# Side-chain swaps in a minibinder against a fructosamine kinase family protein

The target was a fructosamine kinase family protein from Verrucomicrobiota. Its binding site comprised a glycine-rich loop, nearby strands and an aromatic patch formed largely by helical residues.

Target sequence: MSIYKSIEEAISKATGNLFRIVDRSPIGGGCINQAEKLEGSRDAFFLKTNRASFLPQFDNEIASLRELAETQAIRVPTPIASGTSDGKSYLVLEYIPQSRPGKRSWEILGQQLANLHRFSSPRFGWNRNNAIGATPQINTPRDNWINFYQEHRLTFQIDLAAHKGFRLANSKALLESIPLFFADYEPEASLLHGDLWSGNVSFDHHEDPFLFDPCCYYGDRETDIAFTEFFGGFDPRFYKSYNEAYPLNSGYEQRRILYNLYHCLNHYNLFGSPYDRQASAMVSDLLTAI

Starting binder sequence: DDDDEDVKKVKASMTVEDDGREVPLEIEVTKDGDKVTVKITADEDSEAEVVVKEGIKAVELDVDDEPIYIQLVLDKNNILTVNKGESTKQIDLR

In silico complex, binder last:
């Protein structure tokens, strides 16, 4: 039995209207999943598929999308259905028609992301673990950001890299010096997208931004901003607008390197070289700066 | 089926290493106008097909019940780079 028959039934049940696939087309979206647009006679949906064992990560994505959507700060796709069929897992989301960014699109994104980051929690972390790409992301709550970042972010990735044969030089010295990057800075536990780079941002037909593929948790908002810069950055209007609405703190330039080391190590753990050499250079830069 | 004359297909092969395993890959890239589709095959039972835009994309292959992750980079000059560890293959789509 085709997985698509099961998906049609799940969409029909979730929407309360008969849905039949008229056309399917592959689309770009997400780092890890195969993605398609499902067109019916009057509506369309976004489909992700993966192996059956991936279903818990689709459930984590649904939880992240709902957490972000409850703020009403920035648009995210609505989850429609998920499940397994024929040895595969699937996630069906709202299909949001896309356009190129307009004149104010990046400014609006900066304003809306700042609004999102003002939603906070008493503690860092989240009520569930999730994943960054295919890598587990531990969100066990903590009261102290430095401890959370050391243990659940950097040490986790460092240990995983060592298991894969890359021992990050000077990692102990770096971990011990992390408090020095937080002199006169105490982050709030802000609601994050968690995977915020240009591939996870789009603009709808009104040229308003929407985000997708989150792995949310409550953490230092600077981690979201740092990751936007890891692959060449967002439009300057985004940074100007974000900073006007919610200014970054002194020392961000150094913490950006510290925060992007997590993502660099994750890329090593998924893809290998040259992210090992990049991670080593980042550690050298961080230790030189203190 | 669409047999448009502007559809271009390029085939390549490479061997990558993942956790001490060497995995031979067959790569087929189809360019249909601005749409670039990459199919990567590892053995007869492991394949993935993704749409790639300018920028970075990951591909997951399930090889012997263990996933491997291949990085695809499409630059502004229509050069597709396939990366895994020290293995790199460039495919010219111009």
């Amino acid at each position: 039995m085709s997985i698509y028959k099961s998906i049609e039934e799940a969409i029909s049940k979730a929407t309360g209207n008969l849905f039949r696939i008229v056309d399917r087309s592959p689309i770009g979206g997400g780092c890890i999943n195969q993605a398609e647009k499902l067109e019916g006679s009057r509506d369309a949906f976004f489909l992700k598929t993966n192996r059956a064992s991936f279903l818990p990560q689709f459930d984590n994505e649904i939880a992240s999308l709902r957490e972000l959507a409850e703020t009403q700060a920035i648009r995210v796709p609505t989850p429609i259905a998920s499940g397994t069929s024929d040895g595969k897992s699937y996630l069906v989301l709202e299909y949001i028609p896309q356009s190129r960014p307009g004149k104010r699109s990046w400014e609006i994104l900066g304003q809306q992301l700042a609004n999102l980051h003002r939603f906070s929690s008493p503690r860092f972390g989240w009520n569930r673990n999730n994943a960054i790409g295919a890598t587990p992301q531990i969100n066990t709550p903590r009261d102290n950001w430095i401890n959370f970042y050391q243990e659940h972010r950097l040490t986790f990735q460092i240990d995983l890299a060592a298991h894969k044969g890359f021992r990050l030089a000077n990692s102990k010295a770096l971990l011990e010096s992390i408090p020095l990057f937080f002199a006169d800075y105490e982050p709030e536990a802000s609601l994050l997208h968690g995977d915020l780079w240009s591939g996870n941002v789009s603009f709808d037909h009104h040229e308003d931004p929407f985000l997708f593929d989150p792995c949310c948790y409550y953490g230092d908002r600077e981690t979201d901003i740092a990751f936007t810069e890891f692959f060449g950055g967002f439009d300057p209007r985004f940074y100007k607008s974000y900073n006007e609405a919610y200014p970054l703190n002194s020392g961000y330039e150094q913490r950006r390197i510290l925060y992007n080391l997590y993502h660099c190590l994750n890329h090593y753990n998924l893809f290998g070289s040259p992210y090992d050499r990049q991670a080593s250079a980042m550690v050298s830069d961080l230790l030189t700066a203190i | 089926d669409d047999d448009d004359e502007d559809v271009k297909k390029v085939k390549a092969s490479m061997t990558v290493e993942d956790d001490g395993r060497e995995v031979p890959l067959e790569i087929e890239v189809t360019k249909d106008g601005d749409k670039v589709t990459v199919k990567i095959t590892a053995d007869e039972d492991s394949e993935a097909e993704v749409v790639v835009k300018e920028g970075i994309k990951a591909v997951e292959l399930d090889v012997d019940d263990e996933p491997i992750y291949i990085q695809l980079v499409l630059d502004k000059n229509n050069i597709l780079t396939v990366n895994k560890g020290e293995s790199t293959k460039q495919i010219d789509l111009r």

All structures and effects on binding described here came from computational prediction, not laboratory measurement. Each variant was built on and compared with the reference, the best design so far, which was initially the 94-residue starting minibinder.

## I56P/Y69I

Introducing I56P/Y69I gave far looser predicted binding. Binder I56 had rested against target F231, and binder Y69 against target I32, A134, L270 and F271. The variant could not be placed reliably on the target. Proline may have disrupted its strand, or isoleucine may have lacked the ring's reach.

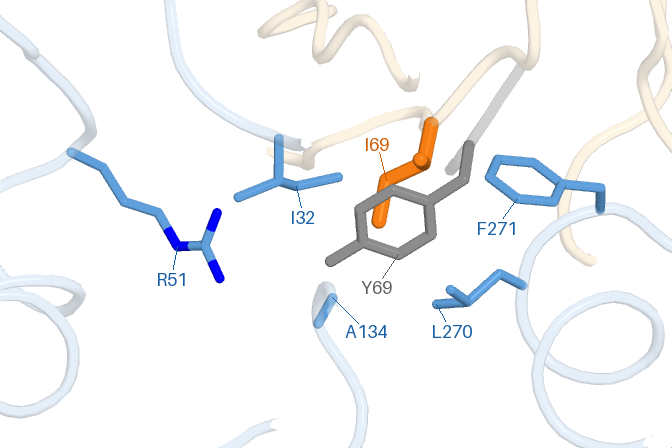
Y69I is shown near target I32, A134, L270 and F271, with the old side chain gray, the new one orange and target residues blue. Dashes in these pictures mark polar contacts in a single prediction; a bond that most other predictions lack is treated as absent in the text.

## K57R/N83H

The K57R/N83H mutant was expected to bind more avidly than the reference. Binder R57 kept lysine's hydrogen bond to the target G29 backbone and added packing there. Binder H83 hydrogen-bonded to the target S273 backbone, whereas asparagine had lacked a steady partner. Binder E60 also gained a hydrogen bond to target N50. Either swap could have been responsible, and both were carried forward.

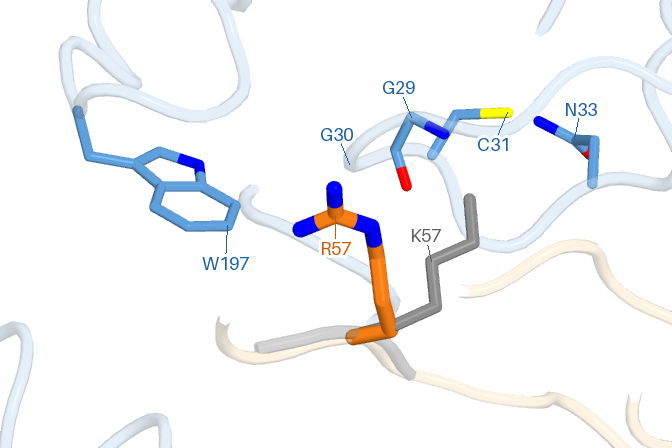
K57R is shown beside target G29, G30 and C31.

## E86D

Predicted binding, given E86D, stayed about level. Binder E86 had formed a hydrogen bond with target S273 and a salt bridge with target R277, while the shorter aspartate only grazed S273. These loop contacts apparently contributed little, and the reference kept E86.

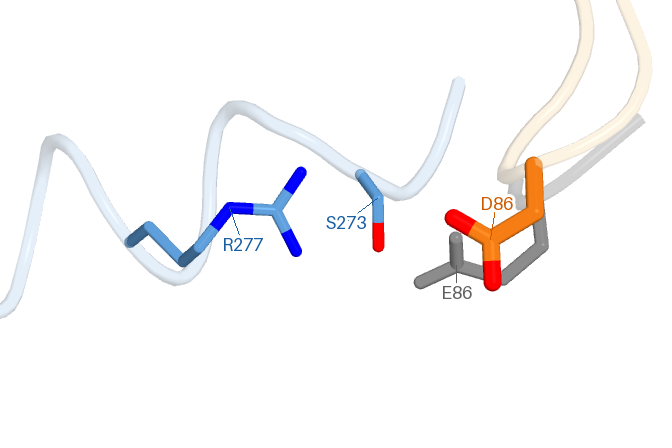
E86D is shown with target S273 and R277.

## V51W/G85Y

When V51W/G85Y was introduced, modelled binding was greatly weakened, and no dependable binding arrangement emerged. Binder V51 had lain against target P26 and I27, and binder G85, in a loop, had shared a backbone hydrogen bond with target F271. Large rings may have crowded either close approach.

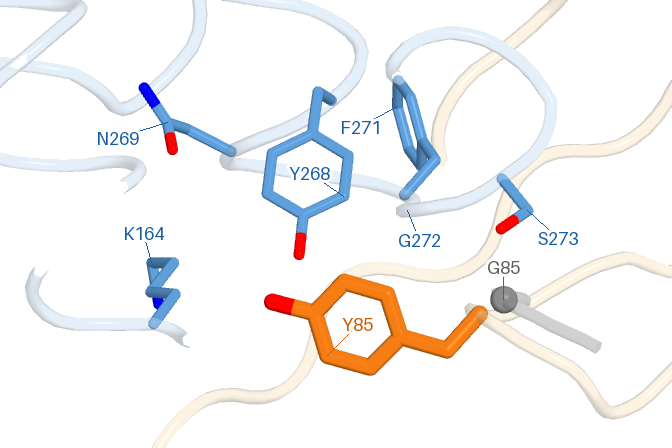
G85Y is shown near target N269, F271, G272 and S273.

## V51W/G85F

With V51W/G85F, binding dropped sharply, per the model. The binder again lacked a credible placement, leaving no new contacts to interpret. Omitting the hydroxyl at binder position 85 brought no rescue, which suggested a problem with ring bulk, the loss of glycine or the shared tryptophan.

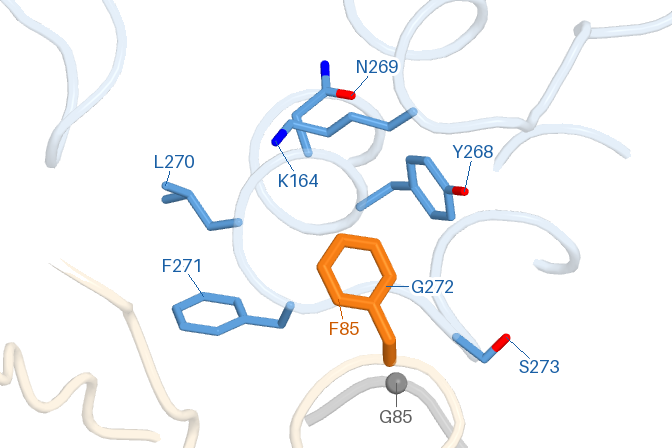
G85F is shown near target L270, F271, G272 and S273.

## Y69A

In brief, the prediction for Y69A was far worse. Alanine removed the binder ring that had spanned target A134, L270 and F271, and the complex could no longer be modelled with confidence. This isolated swap implied that Y69 was a hydrophobic anchor that a methyl group could not replace.

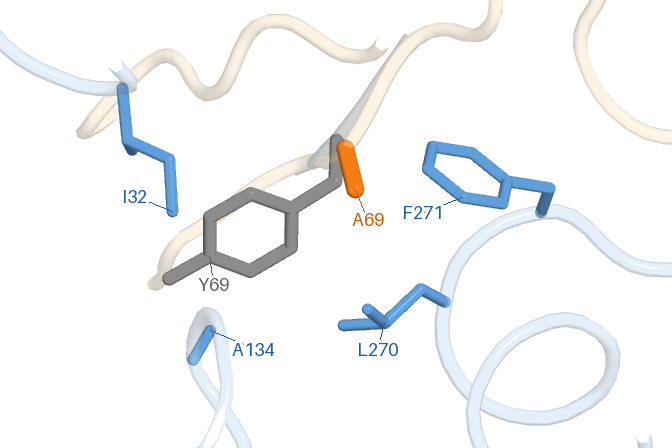
Y69A is shown with target I32, A134, L270 and F271.

## V51F/Y69A

Introducing V51F/Y69A led to much looser computed binding, with no trustworthy docked structure. A larger hydrophobe at binder position 51, where valine had met target P26 and I27, did not compensate for the missing tyrosine. Because Y69A alone had been so damaging, the effect of V51F remained unknown.

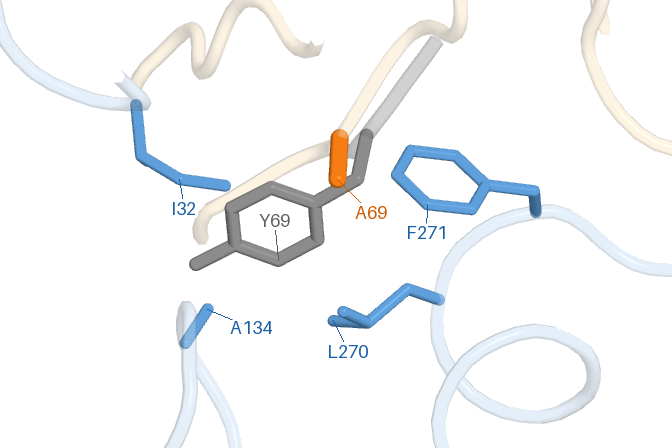
The Y69A swap of this pair is shown facing target I32, A134, L270 and F271.

## E60Y

The E60Y mutant was predicted to bind far less avidly than the reference. Binder E60 had made a hydrogen bond to target N50 and a salt bridge to target R51. Tyrosine kept the former, packed against N50 and bonded to the R51 backbone, while binder P67 gained contact with R51. These added contacts did not explain the decline, which may have reflected the lost charge or a ring too bulky for this polar spot.

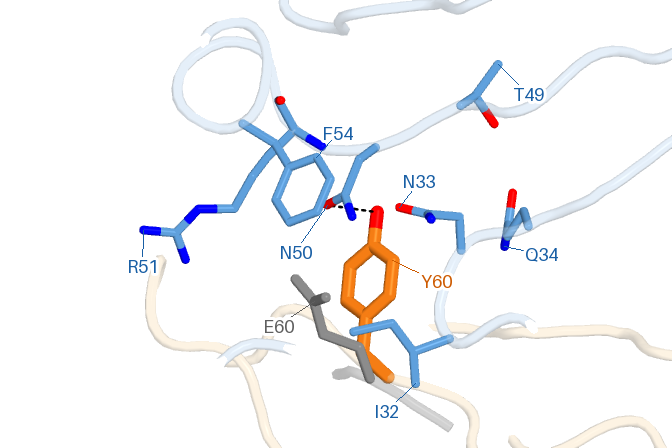
E60Y is shown among target I32, N50, R51 and F54.

## E60Q/Q71E

Computed binding, given E60Q/Q71E, rose greatly, and this variant became the reference. Binder Q60 kept the hydrogen bond to target N50 without the salt bridge to target R51. Binder E71, like glutamine before it, lay against target F271 and Y275 and hydrogen-bonded to the latter. Elsewhere, binder R57 bonded to the target C31 backbone, binder P67 met target R51, and binder D19 lost a salt bridge to target K164.

A carboxylate may accept tyrosine's hydrogen bond more strongly, but neither swap was isolated. The R51 salt bridge appeared dispensable, making bulk the likelier problem with E60Y.

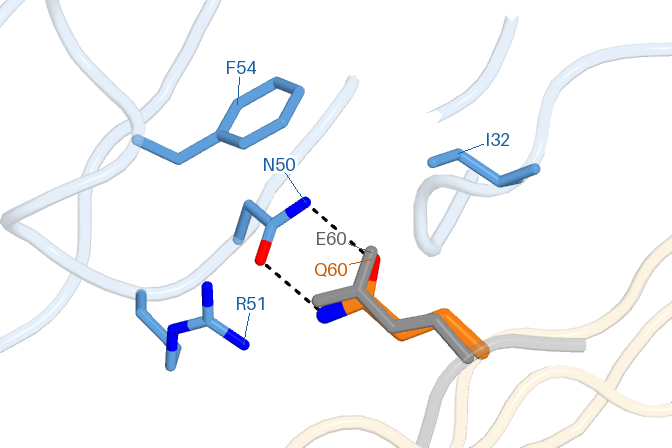
E60Q is shown with target I32, N50, R51 and F54.

## R57A

When R57A was introduced, predicted binding improved, and the swap was kept. Binder R57 had hydrogen-bonded to the backbone of target G29 and C31, whereas alanine only brushed G29. Binder Y69 gained contact with target I32, and binder V51 lost contact with target G28. The contacts did not clearly explain the gain, although a small residue may have avoided the cost of immobilizing a long, charged one against the loop.

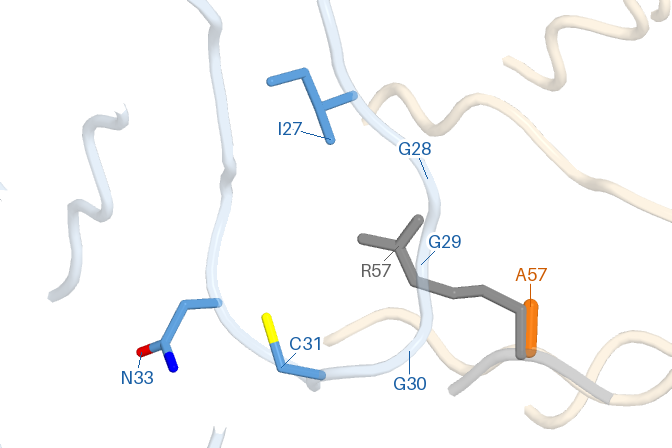
R57A is shown beside target G28, G29, G30 and C31.

## E86D on the updated reference

With E86D tried again, binding held roughly steady, per the model. Binder E86 had touched and hydrogen-bonded to target S273, while aspartate instead formed a salt bridge with target R277. Either acid seemed acceptable in this loop, and the reference was unchanged.

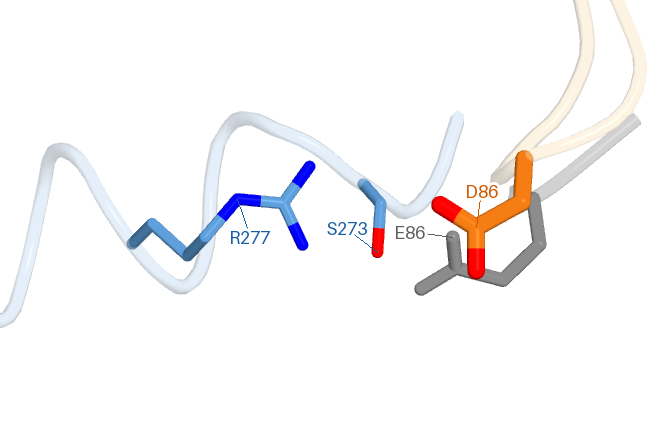
E86D is shown near target S273 and R277.

## V50F/G85A

In a word, the prediction for V50F/G85A was worse. Binder V50 had skimmed target I27, G28 and G29, and phenylalanine made similarly faint contact with target Q34. Binder A85 retained the backbone hydrogen bond to target F271, and binder V51 regained target G28. The contacts offered no clear cause, though the binder loop may have needed glycine's flexibility.

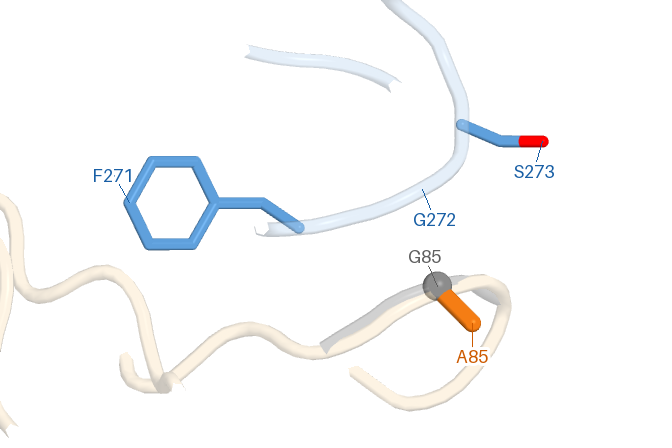
G85A is shown beside target F271, G272 and S273.

## A58L/E71M

Introducing A58L/E71M produced far looser modelled binding. Binder A58 had contacted target F271, and leucine reached target C31 and I32 as well. Binder M71 stayed against target F271 and Y275 but lost glutamate's hydrogen bond to Y275. Crowding by leucine, the missing bond or both could have been responsible.

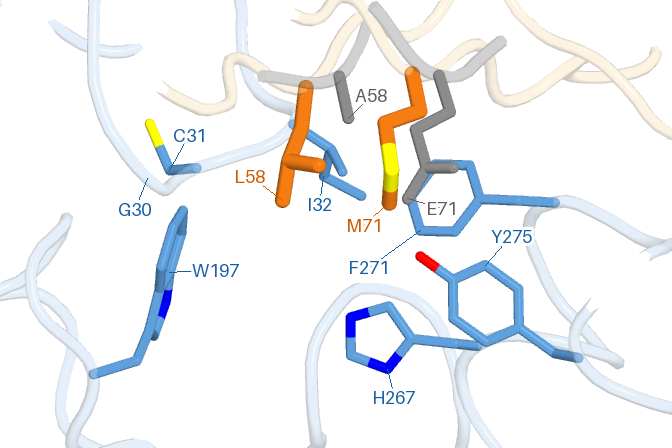
A58L/E71M is shown with target C31, I32, F271 and Y275.

## E47Y/E71K

The E47Y/E71K mutant was expected to bind less avidly than the reference. Binder position 47 had no persistent target contact with either residue, and binder K71 preserved the packing against target F271 and Y275 and the hydrogen bond to Y275. The contacts thus left the decline unexplained, though the charge reversal may have contributed.

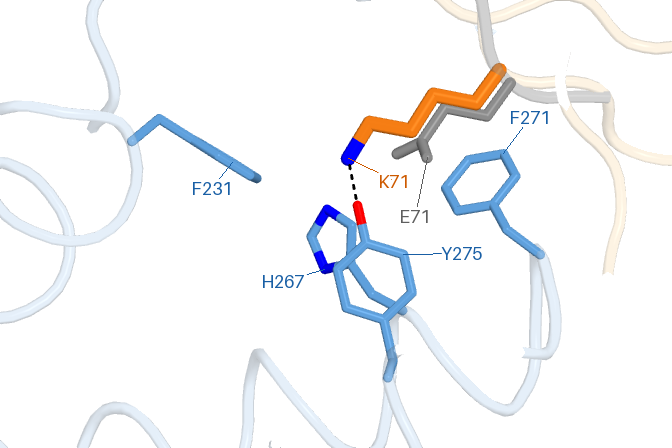
E71K is shown among target F231, H267, F271 and Y275.

## V51M/K84Y

Predicted binding, given V51M/K84Y, dropped. Binder M51 touched target I27 and G28 but gave up valine's contact with target P26 and its backbone hydrogen bond to target G29. Binder K84 had bonded to the target L270 backbone and leaned on target F271, whereas tyrosine scarcely reached either. Binder D62 also lost contact with target R51. Both swaps removed interactions, so either could have mattered.

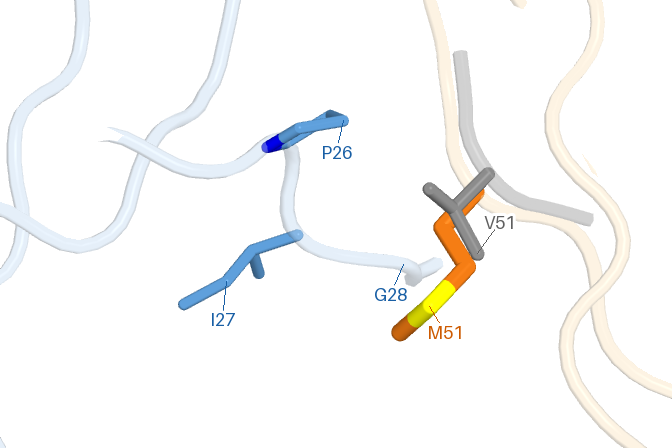
V51M is shown beside target P26, I27 and G28.

## The best design and what the target favored

The best design carried K57A/E60Q/Q71E/N83H relative to the start. It was predicted to bind far better than the starting binder, through a confidently modelled interface.

Final binder sequence: DDDDEDVKKVKASMTVEDDGREVPLEIEVTKDGDKVTVKITADEDSEAEVVVKEGIAAVQLDVDDEPIYIELVLDKNNILTVHKGESTKQIDLR

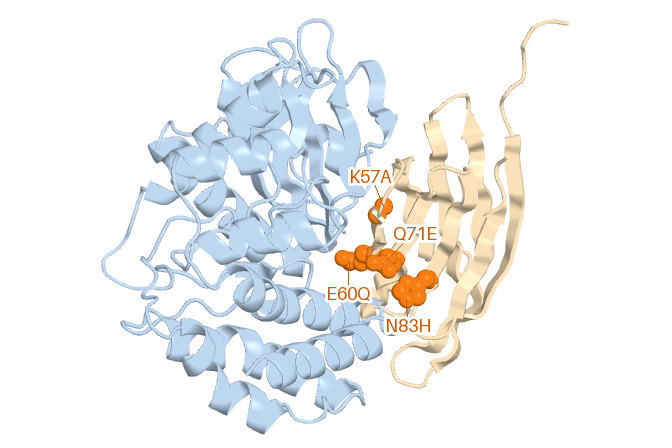
The whole final complex is shown with the target pale blue, the binder pale orange and the side chains that differ from the start as orange spheres.

The predictions favored a binder that covered target F271 and its neighbors. The clearest requirement was the ring of binder Y69, against target I32, A134, L270 and F271. Around it, the best design had a small A58, an E71 accepting a hydrogen bond from target Y275, and K84 and G85 bonding to the target backbone. Its branched hydrophobes V51 and I56 met the target's glycine-rich loop and F231, respectively, and its polar Q60 bonded to target N50. Support for these surrounding choices came mostly from paired swaps. Single swaps favored alanine over arginine at binder position 57 and allowed either acid at 86.

The predictions disfavored truncating binder Y69 or placing tyrosine at 60. They also disfavored pairs that included proline at 56, larger residues at 51, 58 or 85, methionine or lysine at 71, or tyrosine at 84. Overall, close fit appeared to matter more than added contacts.